# Editing an antibody Fv against a DUF370 protein

The target is a DUF370 domain-containing protein from Chloroflexota: MDQLWLGYDGLTVRYADVAVILHYHPSLDARIIRAYGRVPTNVRTIVVTGEGVYLPSSWSIDHLRQRLRYWRGARA

The starting Fv, with its heavy chain (HC) and light chain (LC) each numbered sequentially, is: VH: QVQLKQSGPGLVQPGGSLSITCTVSGFSLTDYSVHWVRQSPGKGLEWLGVIWSNGKTNYNTPFTSRLSINKDNSKSQVFFKMNSLQSNDTAIYYCARPSESGRGPLEYWGQGTLVTVSA VL: DIQMTQSPVILSVSPGERVSFSCRASQSIITVLHWYQQRTNGSPRLLIKYASTLVSGIPSRFSGSGSGTDFTLSINSVESEDIADYYCQQGDSPLSTFGAGTKLELK

Modelled complex:
């Protein structure tokens, strides 16, 4: 239960590693390609890790924020 | 038009192996995942696993030791293999595609493959 | 793994009655919950996606509600063609799960 699914290719990230969540913008494509190898279809959100890796997500920013709030609340 | 067509029914002896080919059309396996689900009269629908667009897989926990899903993107084919079948593996096996690239509910289904395990 | 619990196992109703199907998740799945119908000898049919969105072509007597861990499928006036098994499925994890199903039958 420590992994956040990003909605592509079984791609997950540890909740503890999530630093910033951003709306997708085409200006981020080069960073997405560096991390993921391509810009996948229907990308909505970018999850930025503490190491500065830009991971794509098909979930809305609100969905990911709700998931993070649930995880943080479960740990409190 | 999205279609998933499955290879025909199988009769398997206990301890034997099952292989099903799901041939897809109307979409690319590089864009969508394909999931496998079975239906038993007494147990209902059971999710078995997925092959993602990049070729990685996830399997339902009880099946991790005996299930293998592979694909050939250029032939539009997904290959389902399960080993060590027992009588409680008798079911209709389906391949299915989600409504969205990467995720979503299973909107498109193959016709199903009846697999009977008997001595 | 996320466990999905459906209740009741069997619903017996008369035509025209309202019926509700319950589905509970072992952890929050927000609204990533899908409902399916399966008639005898038929392939599964998607009815409701993301808890409450009716799929195109599905009769309006079907509706879905809920969020978090508790979800409901309703048929506001049961017809004979609705006799089937009904399943919920969570899609919030790369390891998806179905509930065990609820059988709808006529009295």
């Amino acid at each position: 239960m420590d992994q956040l699914w990003l909605g592509y290719d079984g791609l997950t990230v540890r909740y503890a590693d999530v630093a910033v969540i951003l709306h997708y913008h085409p200006s981020l494509d080069a960073r997405i390609i560096r991390a993921y190898g391509r810009v996948p279809t229907n990308v909505r959100t970018i999850v930025v890790t503490g190491e500065g890796v830009y991971l794509p997500s098909s979930w809305s920013i609100d969905h990911l924020r709700q998931r993070l709030r649930y995880w943080r609340g479960a740990r409190a | 038009q999205v279609q998933l067509k499955q290879s025909g029914p199988g009769l398997v002896q206990p301890g034997g192996s099952l292989s099903i080919t799901c041939t897809v059309s109307g979409f690319s396996l590089t864009d969508y995942s394909v999931h496998w689900v079975r239906q038993s009269p007494g147990k209902g629908l059971e999710w078995l696993g997925v092959i993602w667009s990049n070729g990685k897989t996830n399997y339902n926990t009880p099946f991790t030791s005996r299930l293998s899903i592979n694909k050939d993107n250029s032939k539009s084919q997904v290959f389902f293999k399960m080993n060590s079948l027992q009588s409680n593996d008798t079911a209709i096996y389906y391949c299915a595609r989600p409504s969205e690239s990467g995720r979503g509910p299973l909107e498109y289904w193959g016709q199903g493959t009846l697999v009977t395990v008997s001595a | 793994d996320i466990q999905m619990t459906q209740s009741p196992v069997i619903l017996s109703v008369s035509p025209g009655e309202r019926v509700s199907f319950s589905c509970r998740a072992s952890q929050s799945i927000i609204t990533v919950l899908h409902w399916y119908q399966q008639r005898t000898n038929g392939s599964p049919r998607l009815l409701i996606k993301y808890a409450s969105t009716l799929v195109s072509g599905i009769p309006s007597r079907f509706s879905g509600s809920g969020s978090g861990t508790d979800f409901t499928l309703s048929i506001n006036s049961v017809e004979s063609e609705d006799i089937a098994d009904y399943y919920c499925q969570q899609g919030d994890s790369p390891l998806s799960t179905f509930g065990a199903g609820t059988k709808l039958e006529l009295k």

All structures and changes in binding described here are computed predictions, not measurements.

Candidate 1. The edit is I to Y at LC position 30, in CDR-L1, where the isoleucine rests against the target's helical residues H63, Q66 and R67. Under this edit, the interface is predicted to become weaker, so the starting design remains the parent. The tyrosine keeps those neighbours and reaches target Y70, while LC S28 loses its backbone hydrogen bond to R67. The larger ring may shift the loop, but the contacts alone do not explain the loss.

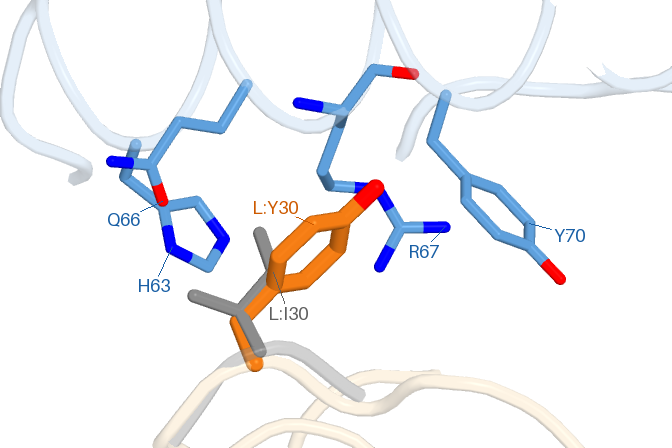
I to Y at LC 30 beside target H63, Q66, R67 and Y70, with the old side chain gray, the new one orange and target residues blue. These views use one predicted model apiece and draw its polar contacts as dashes; only those that persist from model to model count as bonds in the text.

Candidate 2. The edits are R to P at HC position 103, D to S at LC position 92 and S to R at LC position 93. HC R103 touches target W5 and W59 and hydrogen-bonds to S58; LC D92 bonds to target H63 and R67; LC S93 grazes W5. Together they leave the modelled hold far looser, and are dropped. No reliable binding arrangement emerges. Proline could distort CDR-H3, but the cause is not isolated.

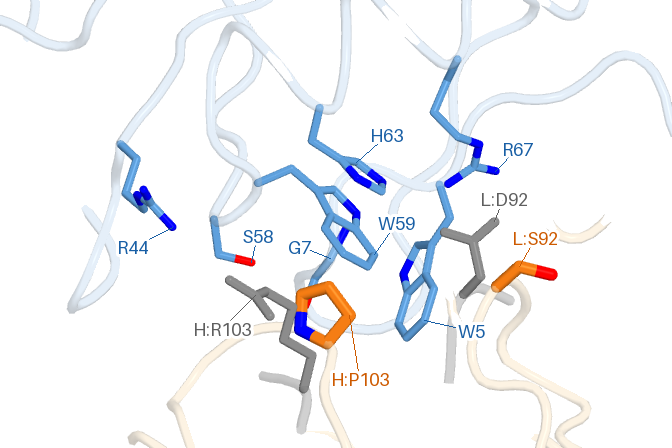
R to P at HC 103 and D to S at LC 92, with target W5, R44, S58, W59, H63 and R67.

Candidate 3. I becomes L at LC position 30, against the target helix, and D becomes N at LC position 92, which forms a salt bridge with target R67. The predicted outcome is essentially no change in affinity, and the parent stays. Leucine touches only target Q66, and asparagine hydrogen-bonds to R67 without a charge. New HC backbone bonds to target D9 and S58 may offset the losses.

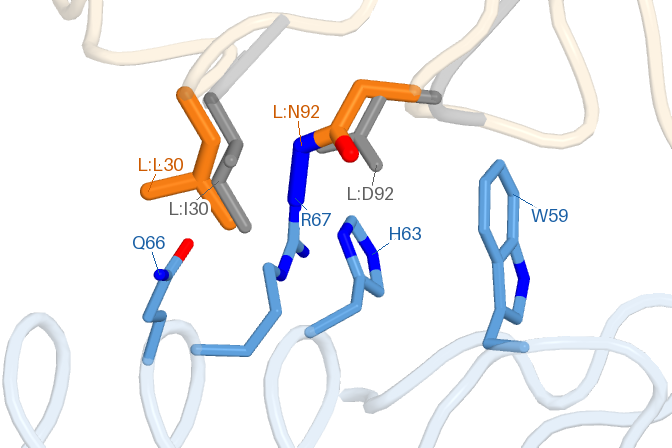
D to N at LC 92 and I to L at LC 30, with target W59, H63, Q66 and R67.

Candidate 4. The edits are N to F at HC position 54, a CDR-H2 residue lying against target D9, and I to V at LC position 30, on the helix. The interface is expected to weaken, and neither is kept. Phenylalanine spreads over target D9, Y36, R38 and P40, valine keeps the isoleucine's neighbours, and LC D92 loses its bond to H63. A nonpolar ring may suit the charged D9 and R38 poorly, though either edit could be responsible.

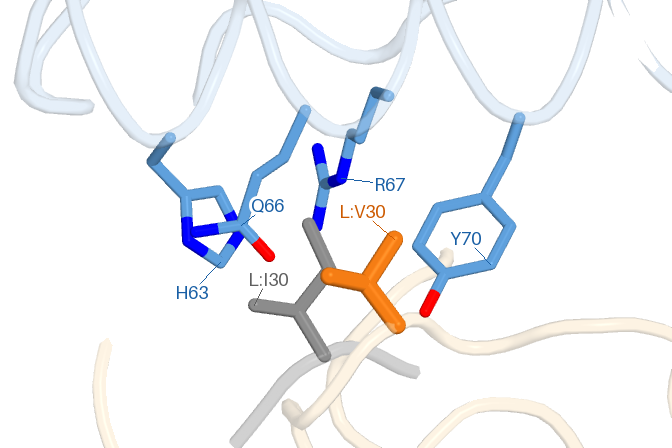
I to V at LC 30, with target H63, Q66, R67 and Y70.

Candidate 5. R becomes G at HC position 103, which touches target W5, S58 and W59 and sits near R44, and I becomes M at LC position 30, on the helix. The computed hold stays about as it was, and so does the parent. Methionine covers the same helical patch, while glycine merely brushes target G7. The arginine's contacts appear dispensable, perhaps because repulsion from the similarly charged R44 cancels their value.

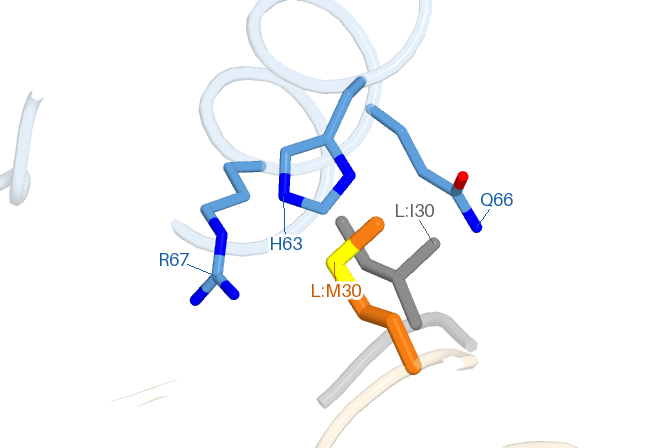
I to M at LC 30, with target H63, Q66 and R67.

Candidate 6. The edits are S to Y at LC position 28, which touches target Y70 and bonds to R67 through its backbone, and P to L at LC position 94, against target W5. Predicted affinity is about unchanged, and neither is kept. Tyrosine repeats the serine's contacts, as a backbone bond needs no particular side chain. Leucine adds target G10, with no evident net benefit.

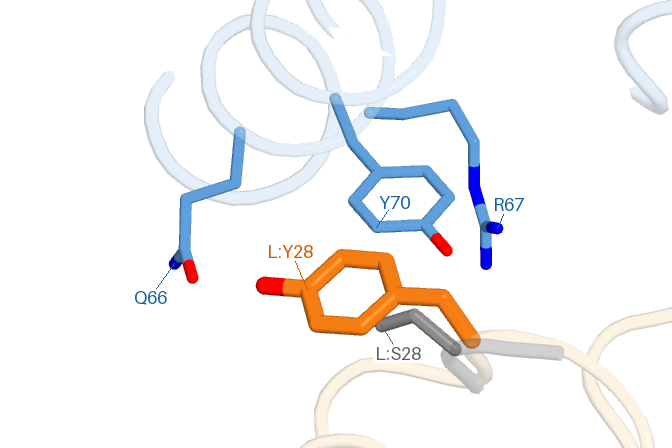
S to Y at LC 28, with target Q66, R67 and Y70.

Candidate 7. The edits are N to R at HC position 54, S to G at HC position 101 and V to R at LC position 32. The old residues meet target D9, T41 and W59, respectively. The interface is predicted to become much weaker, and the set is discarded. The binder cannot be placed with confidence. A long, charged arginine may fit badly where valine meets W59, but no edit can be singled out.

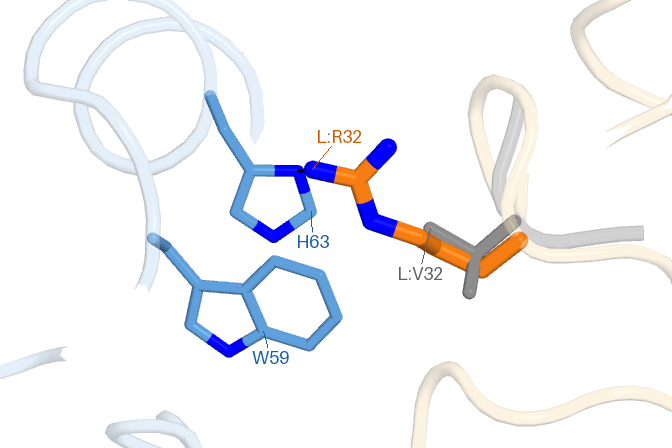
V to R at LC 32, with target W59 and H63.

Candidate 8. R becomes K at HC position 103, beside target W5, S58 and W59, and I becomes D at LC position 30, against H63, Q66 and R67. These leave the expected hold much as it was, so the parent stays. Lysine lies along target W5, G7, S58 and W59, and aspartate hydrogen-bonds to H63. That polar bond may compensate for the lost nonpolar contact.

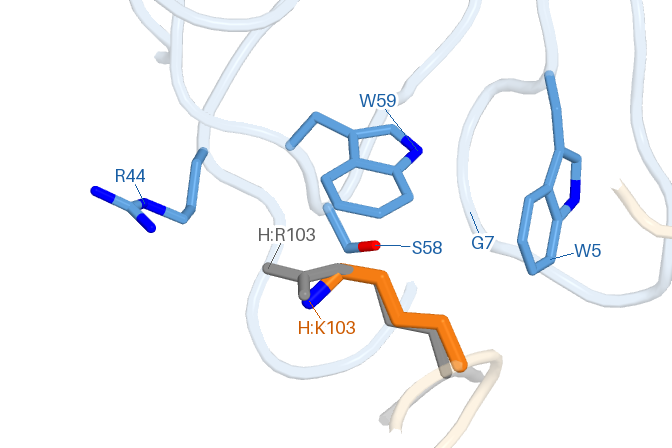
R to K at HC 103, with target W5, G7, R44, S58 and W59.

Candidate 9. The edits are W to H at HC position 52, I to D at LC position 30 and D to M at LC position 92. HC W52 covers target W5, D9 and G10, while both LC residues meet H63 and R67. The prediction is a loss of affinity, and all are dropped. The binder shifts: histidine bonds to the target's G10 backbone, aspartate pairs with R44, and methionine meets R44 and S60. CDR-L1 loses contact with R67, Y70 and W59, which probably outweighs these gains.

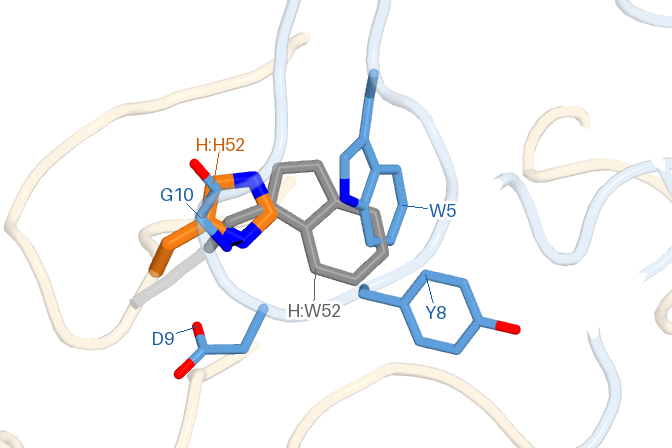
W to H at HC 52, with the old binder laid onto the new pose, beside target W5, Y8, D9 and G10.

Candidate 10. The single edit is D to S at LC position 92, the CDR-L3 residue with a hydrogen bond to target H63 and a salt bridge to R67. The modelled interface becomes neither stronger nor weaker, and the parent stays. Serine only skims target W5 and R67, while the LC S28 backbone gains a bond to Y70. The salt bridge seems worth little, perhaps because pairing charges costs them their contact with water. This edit alone is therefore unlikely to explain candidate 2.

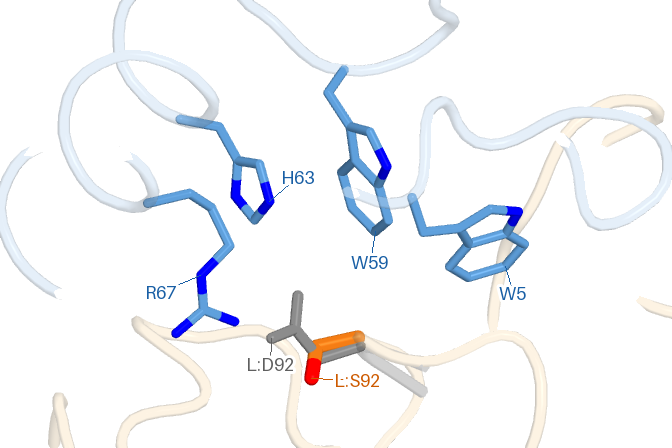
D to S at LC 92, with target W5, W59, H63 and R67.

Candidate 11. I becomes F at LC position 30, against target H63, Q66 and R67. The predicted hold is about as it was, and the edit is not kept. Like tyrosine, the ring reaches target Y70, and LC S28 loses its bond to R67. That lost bond thus cannot by itself account for candidate 1. New backbone bonds from HC S53 and N54 to target D9 may compensate here.

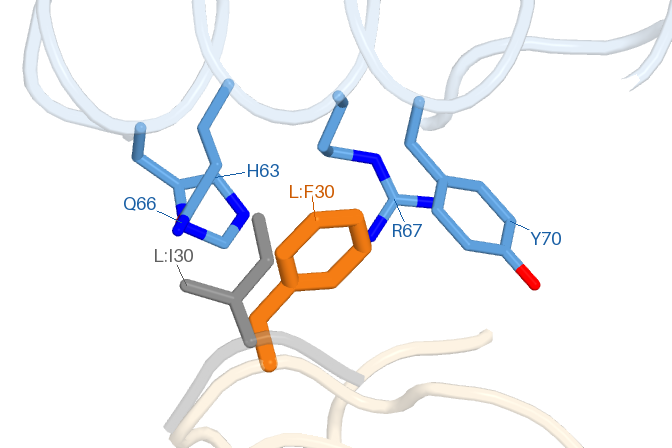
I to F at LC 30, with target H63, Q66, R67 and Y70.

Candidate 12. The edit is S to V at LC position 28, which meets target R67 and Y70. The computed outcome is a gain of affinity, and this candidate becomes the parent. Valine keeps both contacts, LC I30 now reaches Y70, and HC S53 and N54 gain bonds to target R38 and D9. A compact nonpolar group plausibly suits the Y70 ring; the bulkier tyrosine in candidate 6, paired with another edit, brought no such gain.

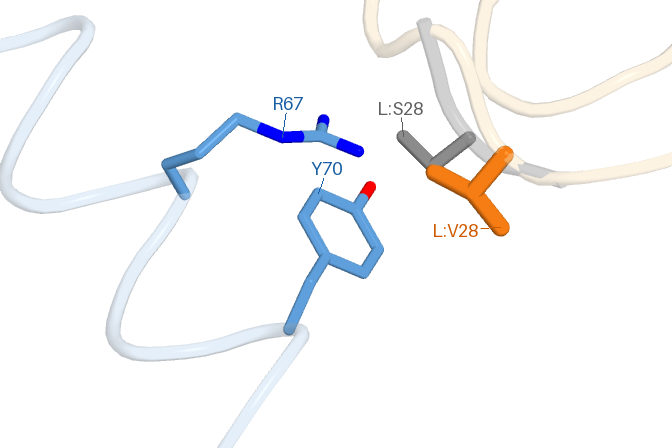
S to V at LC 28, with target R67 and Y70.

Candidate 13. The edits are R to Q at HC position 103, which touches target S58 and W59 near R44, and G to M at LC position 91, which grazes W5 and W59. The interface is predicted to strengthen, and both enter the parent. Glutamine lies against target W5, G7 and W59, with backbone bonds to G7 and S58; methionine's contact remains faint. Unlike lysine or glycine, glutamine removes the positive charge while preserving packing. That is a plausible reason, but methionine may contribute too.

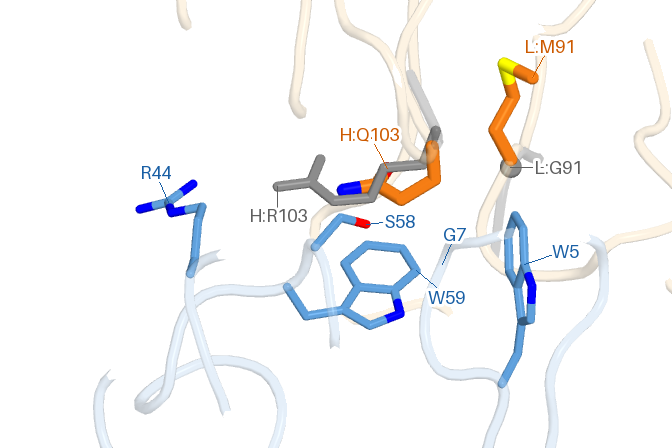
R to Q at HC 103 and G to M at LC 91, with target W5, G7, R44, S58 and W59.

Candidate 14. S becomes T at HC position 53, which hydrogen-bonds to target D9 and R38, and E becomes Y at HC position 100, in light contact with target N42. The expected hold is about the same, so the parent stays. Threonine retains the hydroxyl and both partners, adding a backbone bond to D9, while tyrosine hardly reaches N42. The interface chemistry probably changes too little to matter.

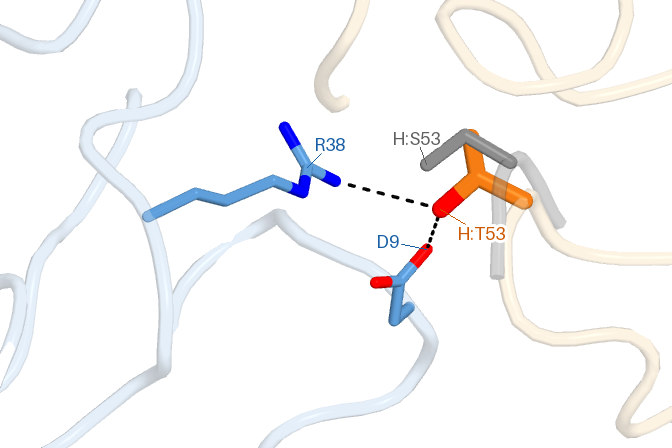
S to T at HC 53, with target D9 and R38.

Candidate 15. The edit is V to L at LC position 55, a CDR-L2 residue with no lasting target contact. Predicted affinity does not change appreciably, and the edit is not kept. Leucine also stays clear of the target, which probably explains the result.

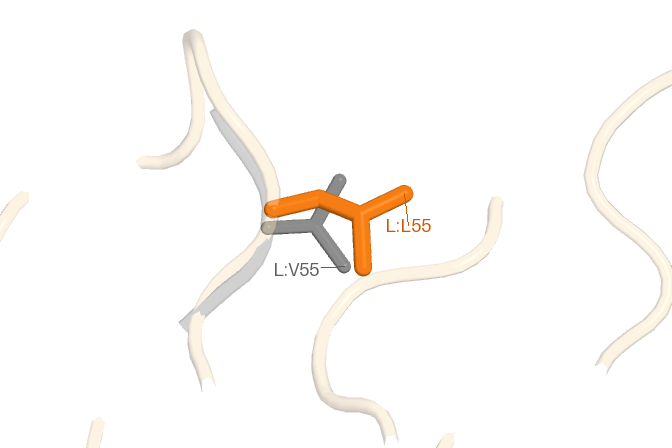
V to L at LC 55, with no target residue near enough to draw.

Candidate 16. The edits are S to G at HC position 101, I to Y at LC position 30 and D to S at LC position 92. In the parent, these residues bond to the target's T41 backbone, cover the helix from H63 to Y70, and pair with R67, respectively. The modelled interface becomes stronger, and all three are carried forward. The glycine and serine backbones bond to target N42 and R67, and tyrosine covers the same helical stretch. HC E100 settles against N42, though HC S53 and LC V28 lose their bonds to D9 and R67. Neither LC edit helped alone in the starting design, so the gain may come from the glycine, the combination or the changed parent.

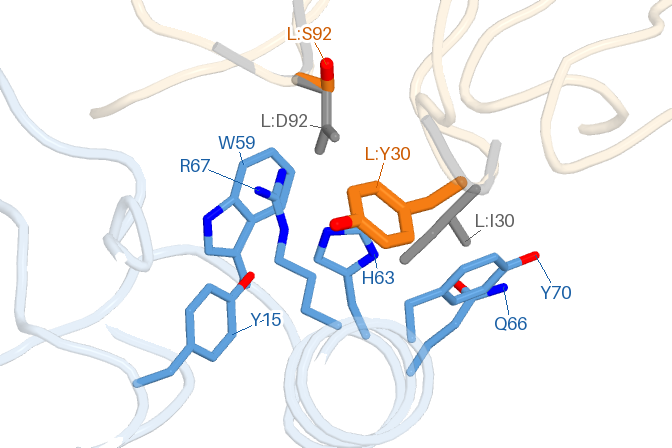
I to Y at LC 30 and D to S at LC 92, with target Y15, W59, H63, Q66, R67 and Y70.

Candidate 17. Y becomes G at LC position 30, where the ring spans target H63, Q66, R67 and Y70. This leaves the computed hold far looser, and the parent stays. Glycine makes no sustained contact, and the backbone bond to R67 passes from LC S92 to LC V28. In this parent the tyrosine matters greatly, probably by covering the helix, although glycine may also loosen the loop.

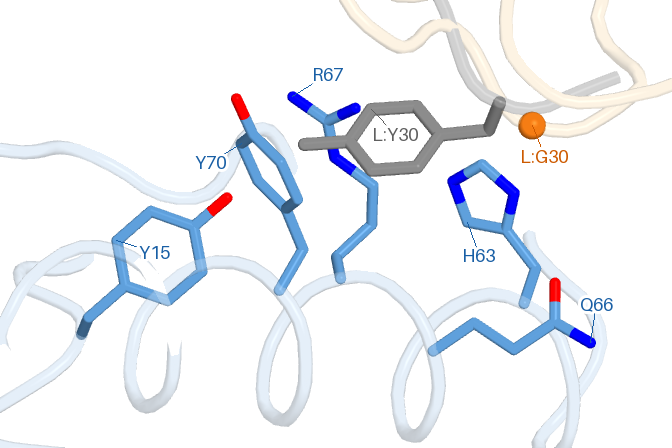
Y to G at LC 30, with target Y15, H63, Q66, R67 and Y70.

Candidate 18. The edits are D to E at HC position 31, G to Y at HC position 102 and P to F at LC position 94. HC D31 brushes target T41, HC G102 skims G7, Y8 and S58, and LC P94 rests on W5. The prediction is a large loss of affinity, and none is kept. The larger residues gain contact with target T41, Y8, G10 and T12, but CDR-H3 loses its backbone bonds to N42 and G7. Added bulk may displace that loop, though the edits are not tested separately.

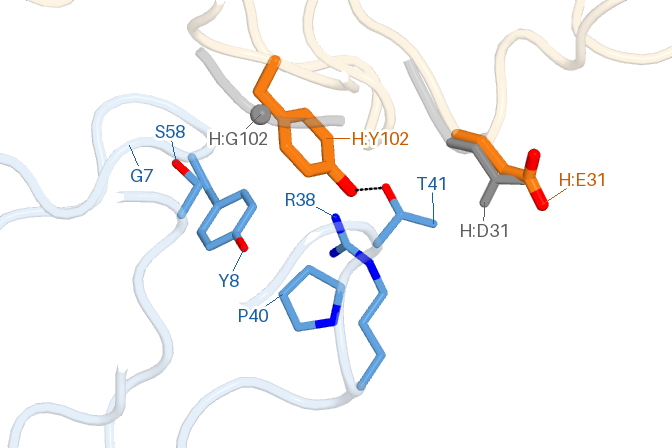
G to Y at HC 102 and D to E at HC 31, with target G7, Y8, R38, P40, T41 and S58.

The best design is candidate 16, predicted to bind far better than the start, with a confidently modelled interface. It carries HC G101 and Q103, and LC V28, Y30, M91 and S92: VH: QVQLKQSGPGLVQPGGSLSITCTVSGFSLTDYSVHWVRQSPGKGLEWLGVIWSNGKTNYNTPFTSRLSINKDNSKSQVFFKMNSLQSNDTAIYYCARPSEGGQGPLEYWGQGTLVTVSA VL: DIQMTQSPVILSVSPGERVSFSCRASQVIYTVLHWYQQRTNGSPRLLIKYASTLVSGIPSRFSGSGSGTDFTLSINSVESEDIADYYCQQMSSPLSTFGAGTKLELK

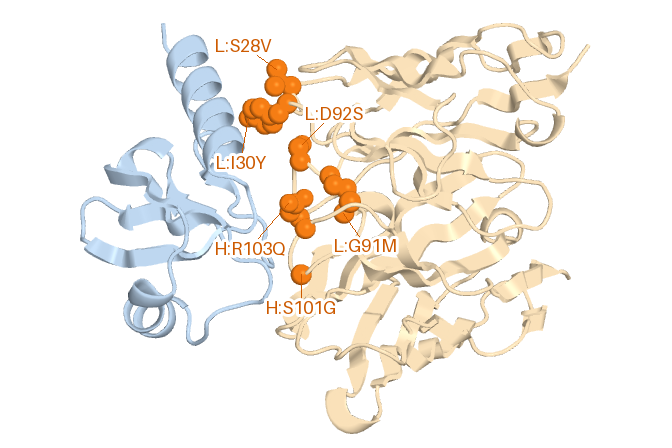
The final complex, with the target pale blue, the binder pale orange and side chains that differ from the start as orange spheres.

Along the target's helix, the predictions favor a compact nonpolar valine at LC 28 against Y70, and a side chain at LC 30 that covers H63, Q66 and R67. Tyrosine serves there in the final design, although it lowers predicted affinity when introduced alone at the start. LC 92 needs no negative charge, since serine can engage R67 through its backbone.

Around target W5 and W59, the favored design keeps nonpolar contacts from HC W52, LC V32 and LC P94, with an uncharged glutamine at HC 103 and methionine at LC 91. The target's loops take polar partners: HC S53 for R38, HC N54 for D9, and the backbones of HC G101 and Q103 for N42 and G7. HC E100 meets N42 and R44 in the final model, though an earlier parent tolerates its replacement.

The predictions argue most directly against removing the side chain at LC 30. They also disfavor combinations containing proline at HC 103, arginine at LC 32 or 93, large residues at HC 54 or 102, phenylalanine at LC 94, or histidine at HC 52, although none of these is isolated. Extra contacts alone do not ensure a predicted gain, so each edit needs judging in the parent that will carry it.